Biochemist: A leucine sits exposed on one of the target's helices, close to a run of glutamates. The protein is a chemoreceptor zinc-binding domain-containing protein from Guyparkeria, possibly just one domain of it.

Target: MSASSQTLPDSFDYQAFIDGFEEVTYWHFDWYSRIMAVLLYNTPRPTLSEHECRFGRFLESHGAPPGRQGEFDKVHQLHVKMHKAADTLITSAEGGEQAEREAFDEFVELQSLFLATCFNLMRDAYSDSCELAQRQGMTPTI

Starting nanobody, numbered sequentially: EVQLVESGGGLVQAGGSLRLSCVASGITLSGNFNAWYRQPPGNERDWVATIGKRFSIYADSVKGRFTVSRDNAKNTLYLQMNSLEPEDTATYYCWDHYSNIWGQGTLVTVSS

Computed backbone of the complex, before any changes:
């Protein structure tokens, strides 16, 4: 049996996925921090479009690691929910209204689950990469 | 000892309904994220639904048919499954994010 076993497709580039996903996760955390700065200090807002942010573009241009579609879909949904929540909060603040406590708390909760899900996906992709490298007698790329 | 115990699985005809339960002991479910996953025969475990304190999210394949909920007084997670399809046949697992503990699973078989 070749090292490309039937559980891991030969063509998936784990290093490219993990490096790219890590980078856009960092920028999405930066985005979250800038949303919080708008709400606290009225700084200029970042984009509210999930399609314009680096994370969103990554999701639209990449598929899930093999066997990880469920977690990837979960990340997709959380990402959309985060942008919707931020839009609501920013729109209220720009209209001169205090953000509803419940809406703010939801945004914080979404961030917590989003990051945890992203970290789990990266860890799983890394573990899969290591298993593939072991089957091929190679050092993992990551 | 932390335990999650699923129940409510069984054989059901397509179009039918089932409600799964997951009783937790040794932890409190209401303060964290909990999820249902399923493993179809011969396939990998796949995400179904997640419930947090303020929201729930669903895999696209089950949206509108499945509902996740919690009963805090009973420390129990539920999955209401309606309009079941043969493709929903799987062992269903509950999962607690905080403890990273899985239940033993409950089998759901949907016949055509």
């Amino acid at each position: 049996m070749s090292a490309s076993s039937q559980t891991l497709p030969d063509s998936f580039d784990y290093q490219a996925f993990i490096d790219g996903f890590e980078e856009v996760t960092y920028w999405h955390f930066d985005w979250y921090s800038r949303i919080m700065a708008v709400l606290l200090y009225n700084t200029p807002r970042p984009t509210l479009s999930e399609h314009e942010c680096r994370f969103g573009r990554f999701l639209e241009s990449h598929g899930a690691p093999p066997g990880r579609q469920g977690e990837f879909d979960k990340v997709h949904q959380l990402h959309v929910k985060m942008h919707k929540a931020a839009d609501t909060l920013i729109t209220s603040a720009e209209g001169g209204e205090q953000a509803e406590r419940e809406a703010f708390d939801e945004f914080v909760e979404l961030q917590s689950l989003f990051l945890a899900t992203c970290f789990n996906l990266m860890r799983d992709a890394y573990s899969d990469s290591c298993e593939l490298a072991q089957r091929q007698g190679m050092t993992p790329t990551i | 000892e932390v335990q999650l115990v699923e129940s409510g699985g069984g054989l059901v005809q397509a179009g039918g309904s089932l409600r799964l339960s997951c009783v937790a002991s040794g932890i409190t479910l209401s303060g964290n994220f909990n999820a249902w996953y399923r493993q179809p025969p011969g396939n990998e475990r796949d995400w179904v639904a997640t419930i947090g304190k303020r929201f729930s999210i669903y895999a696209d394949s089950v949206k509108g048919r499945f509902t996740v909920s919690r009963d805090n007084a009973k420390n129990t997670l539920y999955l209401q499954m309606n309009s079941l399809e043969p493709e929903d046949t799987a062992t269903y697992y509950c999962w607690d994010h905080y403890s990273n503990i899985w239940g033993q699973g409950t089998l759901v078989t949907v016949s055509s």

Structural biologist: That is the target's Leu113. Its helix also carries Asp105, Glu106 and Glu109, while another presents Lys74, Gln77, Leu78 and Lys81. The nanobody meets them mainly through CDR2 and its framework. All structures and outcomes here are computed, with each effect drawn from comparing predicted interfaces rather than from measurement.

Biochemist: Tell me if the first trial, Ser56→Thr/Ile57→Asn in the binder's CDR2, compromises binding.

Structural biologist: Yes, predicted binding is badly compromised, with no reliable placement. Ser56 has no lasting contact, but Ile57 lies against the target's Lys74, Leu78 and Lys81. Polar asparagine probably suits that leucine and those lysine stems poorly, though the mutations aren't separated.

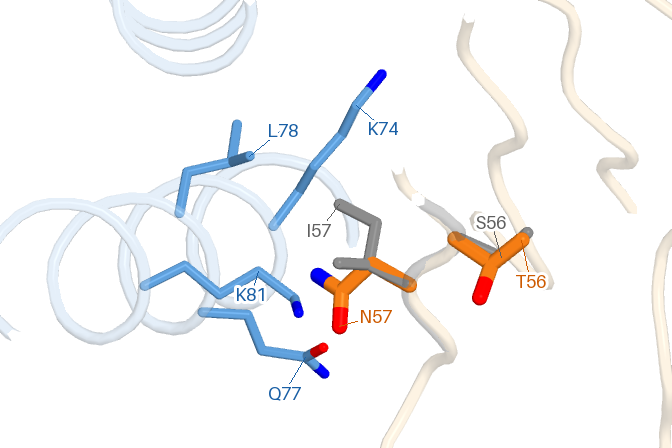
Ser56→Thr/Ile57→Asn laid onto the earlier pose, with old side chains gray, new ones orange, and target Lys74, Gln77, Leu78 and Lys81 blue. These views use one predicted model apiece and draw its polar contacts as dashes; only those that persist from model to model count as bonds in the text.

Biochemist: True or false: Gly52→Tyr would boost the binder's affinity.

Structural biologist: False; predicted affinity falls sharply, and the pose becomes uncertain. This CDR2 glycine just grazes the target's Glu109, and there may be no room for a side chain.

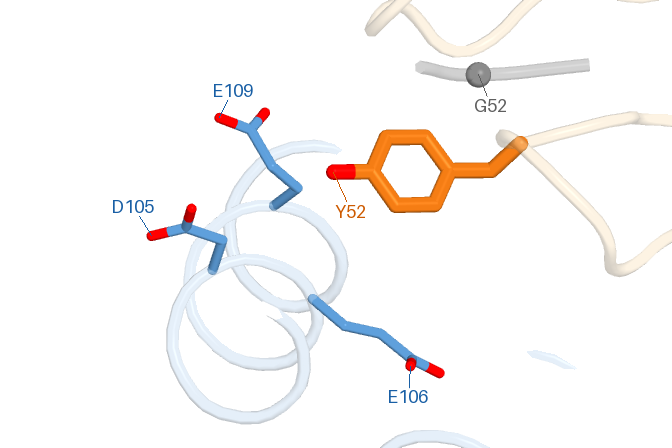
Gly52→Tyr near target Asp105, Glu106 and Glu109.

Biochemist: Explain what Phe33→Leu/Arg54→Gln does to binding.

Structural biologist: It impairs modelled binding. In CDR1, leucine keeps phenylalanine's contacts with the target's Glu109 and Leu113. In CDR2, glutamine rests against Glu102, giving up arginine's salt bridges to Asp105 and Glu109. That loss may contribute, but both mutations arrive together.

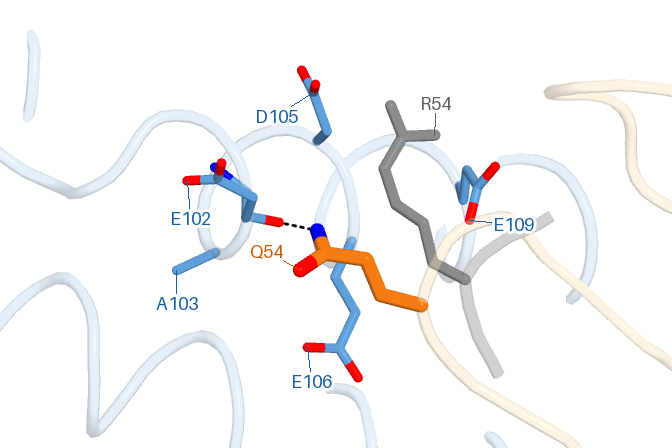
Arg54→Gln near target Glu102, Asp105, Glu106 and Glu109.

Biochemist: Does Gly52→Arg/Tyr58→Leu compromise binding?

Structural biologist: Severely, in the prediction, which finds no convincing pose. Tyr58 in CDR2 hydrogen-bonds to the target's Gln77 through its backbone, which leucine could also do. I suspect crowding at 52 again, even with a charge that complements Glu109.

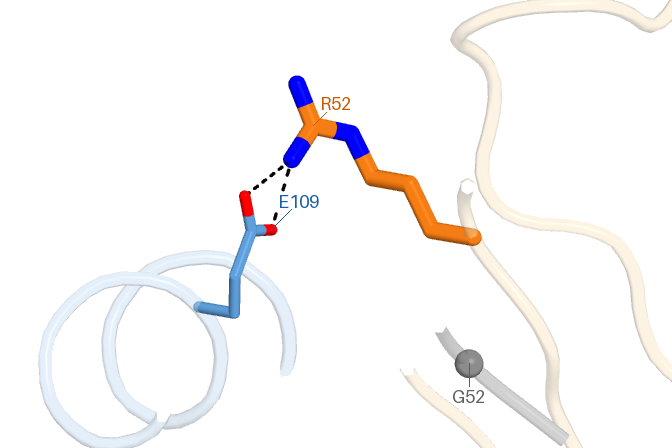
Gly52→Arg beside target Glu109.

Biochemist: True or false: Thr50→Ser/Phe55→Pro would raise affinity.

Structural biologist: False; expected affinity plunges, and the placement is unreliable. In CDR2, Thr50 hydrogen-bonds to the target's Lys74, and Phe55 covers Glu109, Leu110 and Leu113. Proline removes that ring and constrains the backbone, a plausible cause, though serine may share the blame.

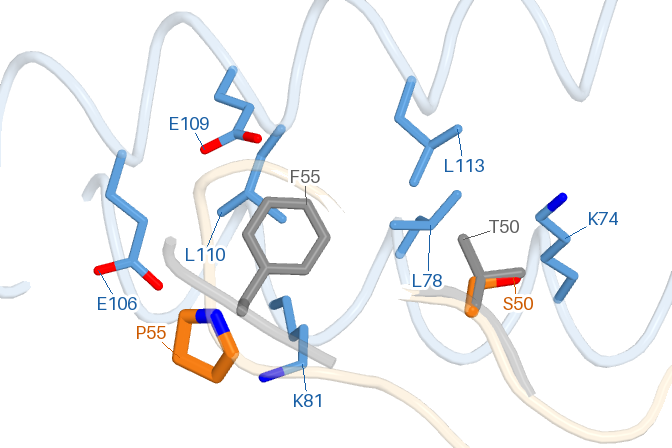
Thr50→Ser/Phe55→Pro laid onto the earlier pose, near target Lys74, Leu110 and Leu113.

Biochemist: What does Arg54→Tyr do?

Structural biologist: It leaves predicted binding about the same. The salt bridges go, but tyrosine lies against the target's Glu102, Ala103 and Glu106, with a backbone hydrogen bond to Glu106. New packing may offset the lost charge. The starting design remains the best design so far.

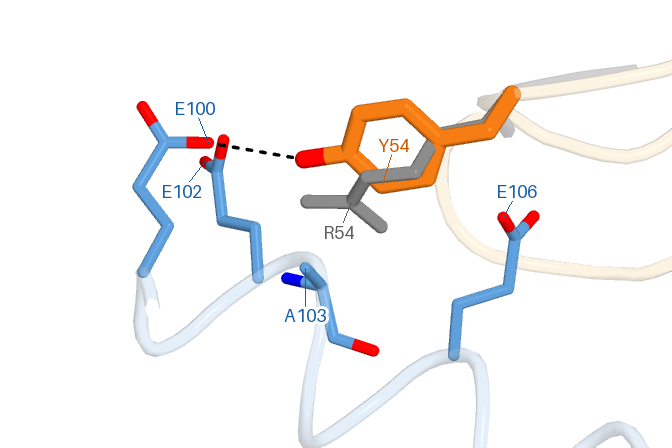
Arg54→Tyr near target Glu102, Ala103 and Glu106, with the old binder laid onto the new pose.

Biochemist: Tell me if Phe33→Val weakens binding.

Structural biologist: It doesn't; it strengthens modelled binding and is carried forward. Valine still meets the target's Glu109 and Leu113. Binder Arg54 trades its Asp105 salt bridge for one with Glu106, Tyr37 gains packing against Glu71, and Ile57 against Gln77, although Thr50 loses its hydrogen bond. The smaller side chain perhaps lets the nanobody settle differently.

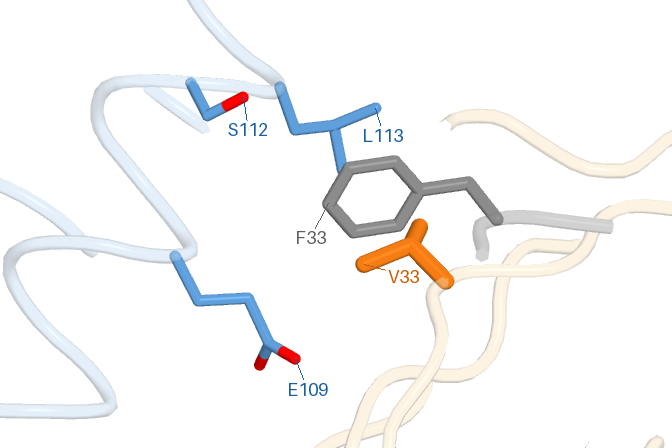
Phe33→Val near target Glu109, Ser112 and Leu113.

Biochemist: True or false: adding Asn34→Leu would boost affinity.

Structural biologist: False; computed affinity stays about level with the best design so far, and the mutation isn't kept. Neither residue at this CDR1 position holds a steady contact with the target.

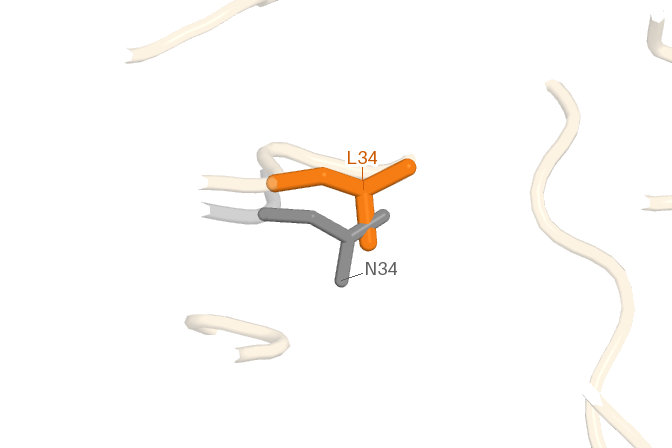
Asn34→Leu, with no target residue close enough to draw.

Biochemist: Explain what His97→Tyr does in CDR3.

Structural biologist: It greatly impairs predicted binding. Histidine hydrogen-bonds to the target's Ser112 and rests on Leu113. Tyrosine keeps both, adding Ala116 and a bond to Ser112's backbone, while binder Tyr37 loses its packing against Glu71. These contacts don't explain so large a drop.

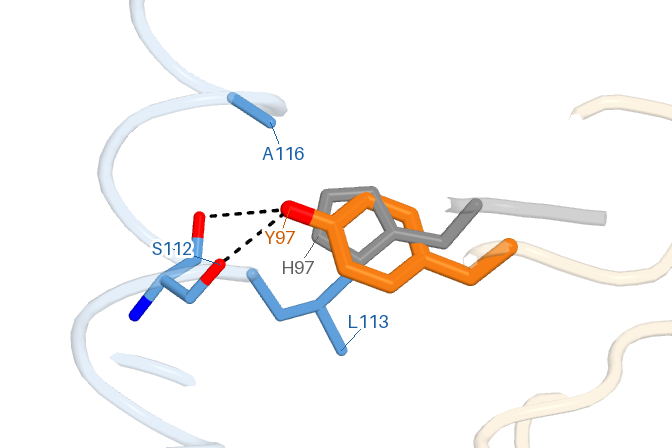
His97→Tyr near target Ser112, Leu113 and Ala116.

Biochemist: Is binding compromised by Arg54→Trp?

Structural biologist: Yes, in the prediction. In the best design so far, arginine forms a salt bridge with the target's Glu106 and a hydrogen bond to Glu102's backbone. Tryptophan lies against Glu102, Asp105 and Glu106 but makes neither bond, and here packing apparently fails to compensate.

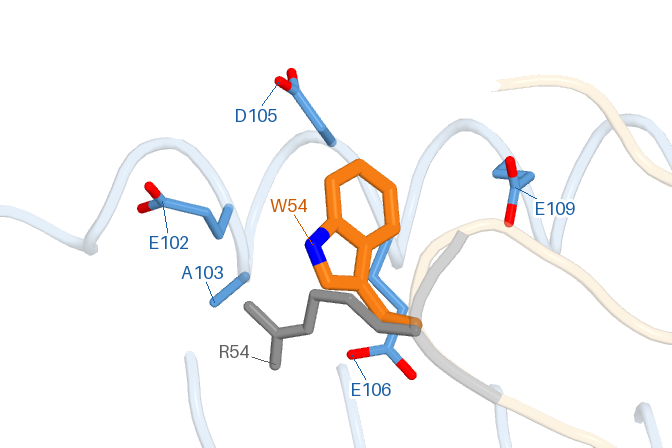
Arg54→Trp near target Glu102, Asp105 and Glu106.

Biochemist: True or false: Arg54→Tyr/Tyr98→Lys would increase affinity.

Structural biologist: False; predicted affinity goes down. Tyrosine at 54 makes the same contacts as tryptophan. In CDR3, Tyr98 brushes the target's Glu109 and Ser112, whereas lysine finds no lasting partner. Arg54→Tyr was neutral earlier, so either the lysine or the Val33 background may matter.

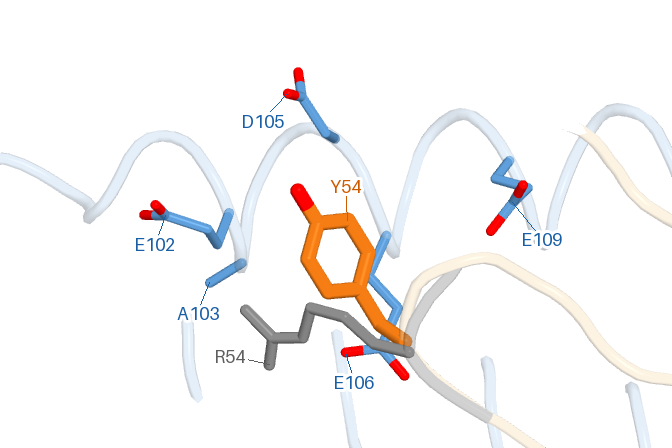
Arg54→Tyr near target Glu102, Asp105 and Glu106.

Biochemist: What does Ser56→Val do to binding?

Structural biologist: Modelled binding is essentially unchanged, so serine stays. Both residues only skim the target's Lys81, suggesting a peripheral position. Binder Glu44 gains a contact with Arg68, without evident benefit.

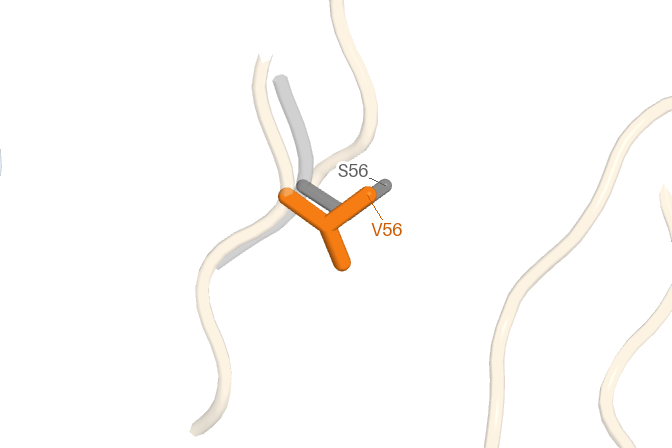
Ser56→Val, with no target residue close enough to draw.

Biochemist: Tell me if Thr50→Gln/Arg54→Met compromises binding.

Structural biologist: Yes, heavily; the prediction yields no trustworthy pose. Thr50 now lightly touches the target's Lys74 and Leu113, where glutamine may be too long, and methionine cannot form the Glu106 salt bridge. Either could be responsible.

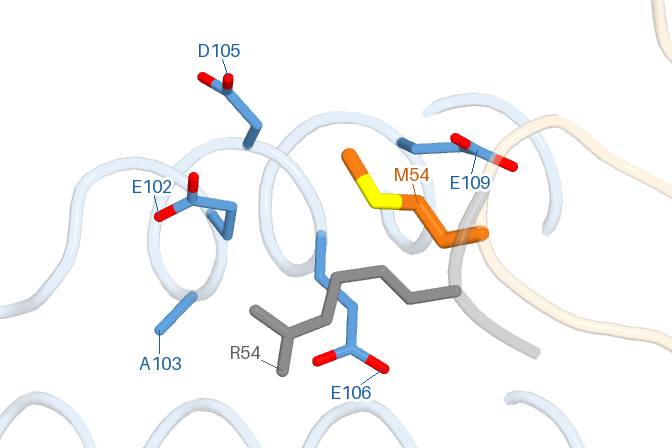
Arg54→Met near target Glu102, Glu106 and Glu109.

Biochemist: True or false: Phe55→Gln/Ser56→Ile would boost affinity.

Structural biologist: False; expected affinity drops steeply, with no dependable pose. Phe55 spans the target's Lys81, Glu106, Glu109, Leu110 and Leu113. Since position 56 tolerates valine, losing the ring over those leucines is the likelier cause.

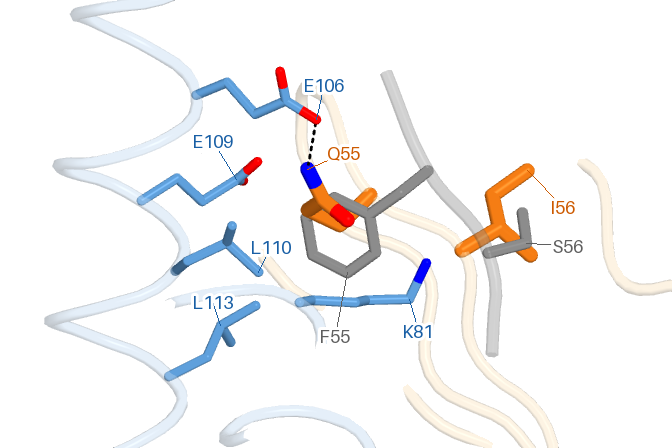
Phe55→Gln/Ser56→Ile near target Lys81, Leu110 and Leu113.

Biochemist: Explain the effect of Thr50→Ala.

Structural biologist: It weakens predicted binding. Alanine still grazes the target's Leu113 but no longer Lys74. Binder Tyr37 also loses its packing against Glu71, and Arg54 its Glu106 salt bridge, so threonine may help seat the whole interface.

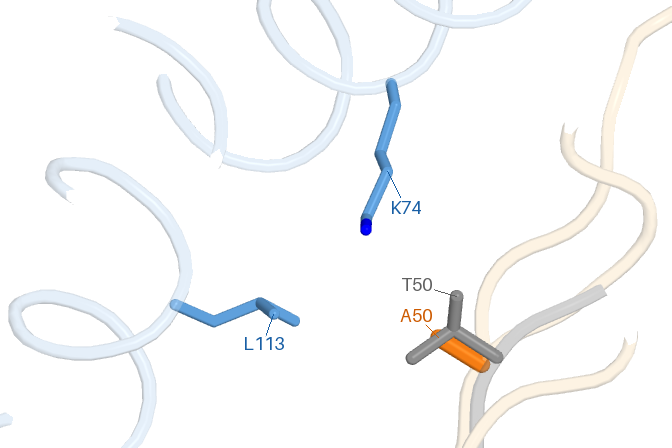
Thr50→Ala near target Lys74 and Leu113.

Biochemist: Does Thr50→Arg/Ser56→Lys compromise binding?

Structural biologist: Yes, predicted binding is far poorer, and the placement is uncertain. The mutations would put positive charges near the target's Lys74 and Lys81, respectively. Repulsion or crowding could explain it, though neither mutation is isolated.

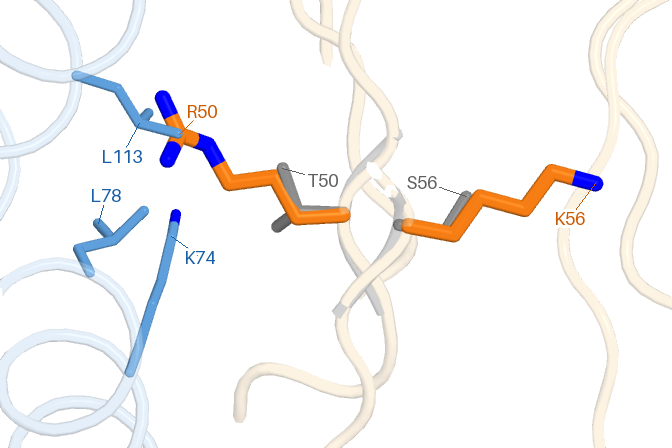
Thr50→Arg/Ser56→Lys laid onto the earlier pose, near target Lys74, Leu78 and Leu113.

Biochemist: True or false: Leu29→Val/Tyr98→Ser would boost affinity.

Structural biologist: True, predicted affinity goes up, and both are kept. Position 29 in CDR1 has no steady target contact before or after, and serine gives up Tyr98's light touch on Glu109 and Ser112. Elsewhere, binder Glu44 gains a salt bridge with Arg68, and Asn34 meets Leu113 as Val33 and Trp95 leave it. The benefit seems indirect, and neither mutation can take sole credit.

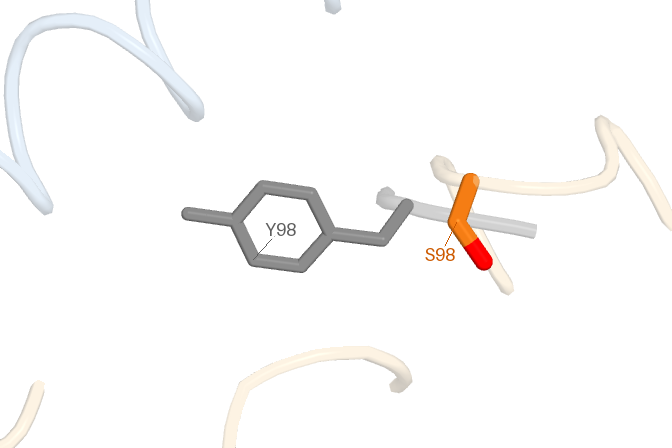
Tyr98→Ser, with the old binder laid onto the new pose and no target residue close enough to draw.

Biochemist: Which design is best overall?

Structural biologist: The one carrying Leu29→Val/Phe33→Val/Tyr98→Ser, whose predicted binding is far better than the start's, with a confidently modelled interface.

Final design: EVQLVESGGGLVQAGGSLRLSCVASGITVSGNVNAWYRQPPGNERDWVATIGKRFSIYADSVKGRFTVSRDNAKNTLYLQMNSLEPEDTATYYCWDHSSNIWGQGTLVTVSS

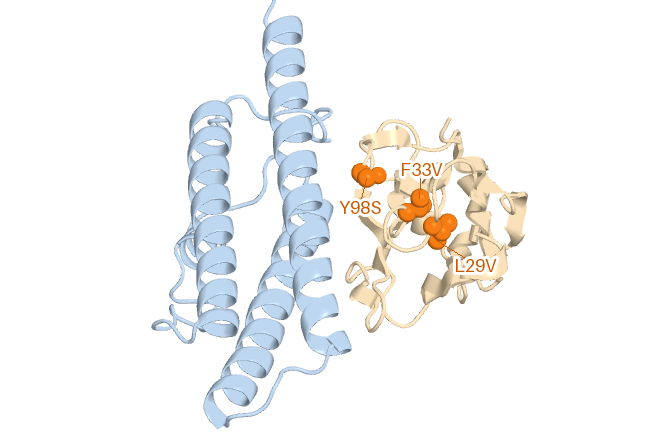
The final complex, target pale blue and binder pale orange, with side chains that differ from the start as orange spheres.

Biochemist: So what does this target want from a binder?

Structural biologist: The predictions favor a CDR2 with aromatic Phe55 over the target's Leu110 and Leu113, and hydrophobic Ile57 against Leu78 and Lys81, though both were only changed in paired mutations. They favor compact, polar Thr50 beside Lys74, glycine at 52, and Arg54 facing Glu106, where tyrosine matches it only in the starting design.

Around that core, framework Tyr37, Glu44 and Trp47 engage the target's Glu71, Arg68 and Gln77, respectively, and Trp95, His97 and Asn100 in CDR3 reach Ala116, Asn120 and Arg123. Of these, only His97 was varied. Smaller side chains are favored at 33, and at 29 and 98 as a pair. The predictions argue against bulk at 52, tyrosine at 97, tryptophan at 54, alanine at 50 and, less certainly, long side chains at 50 or losing the hydrophobic ones at 55 and 57.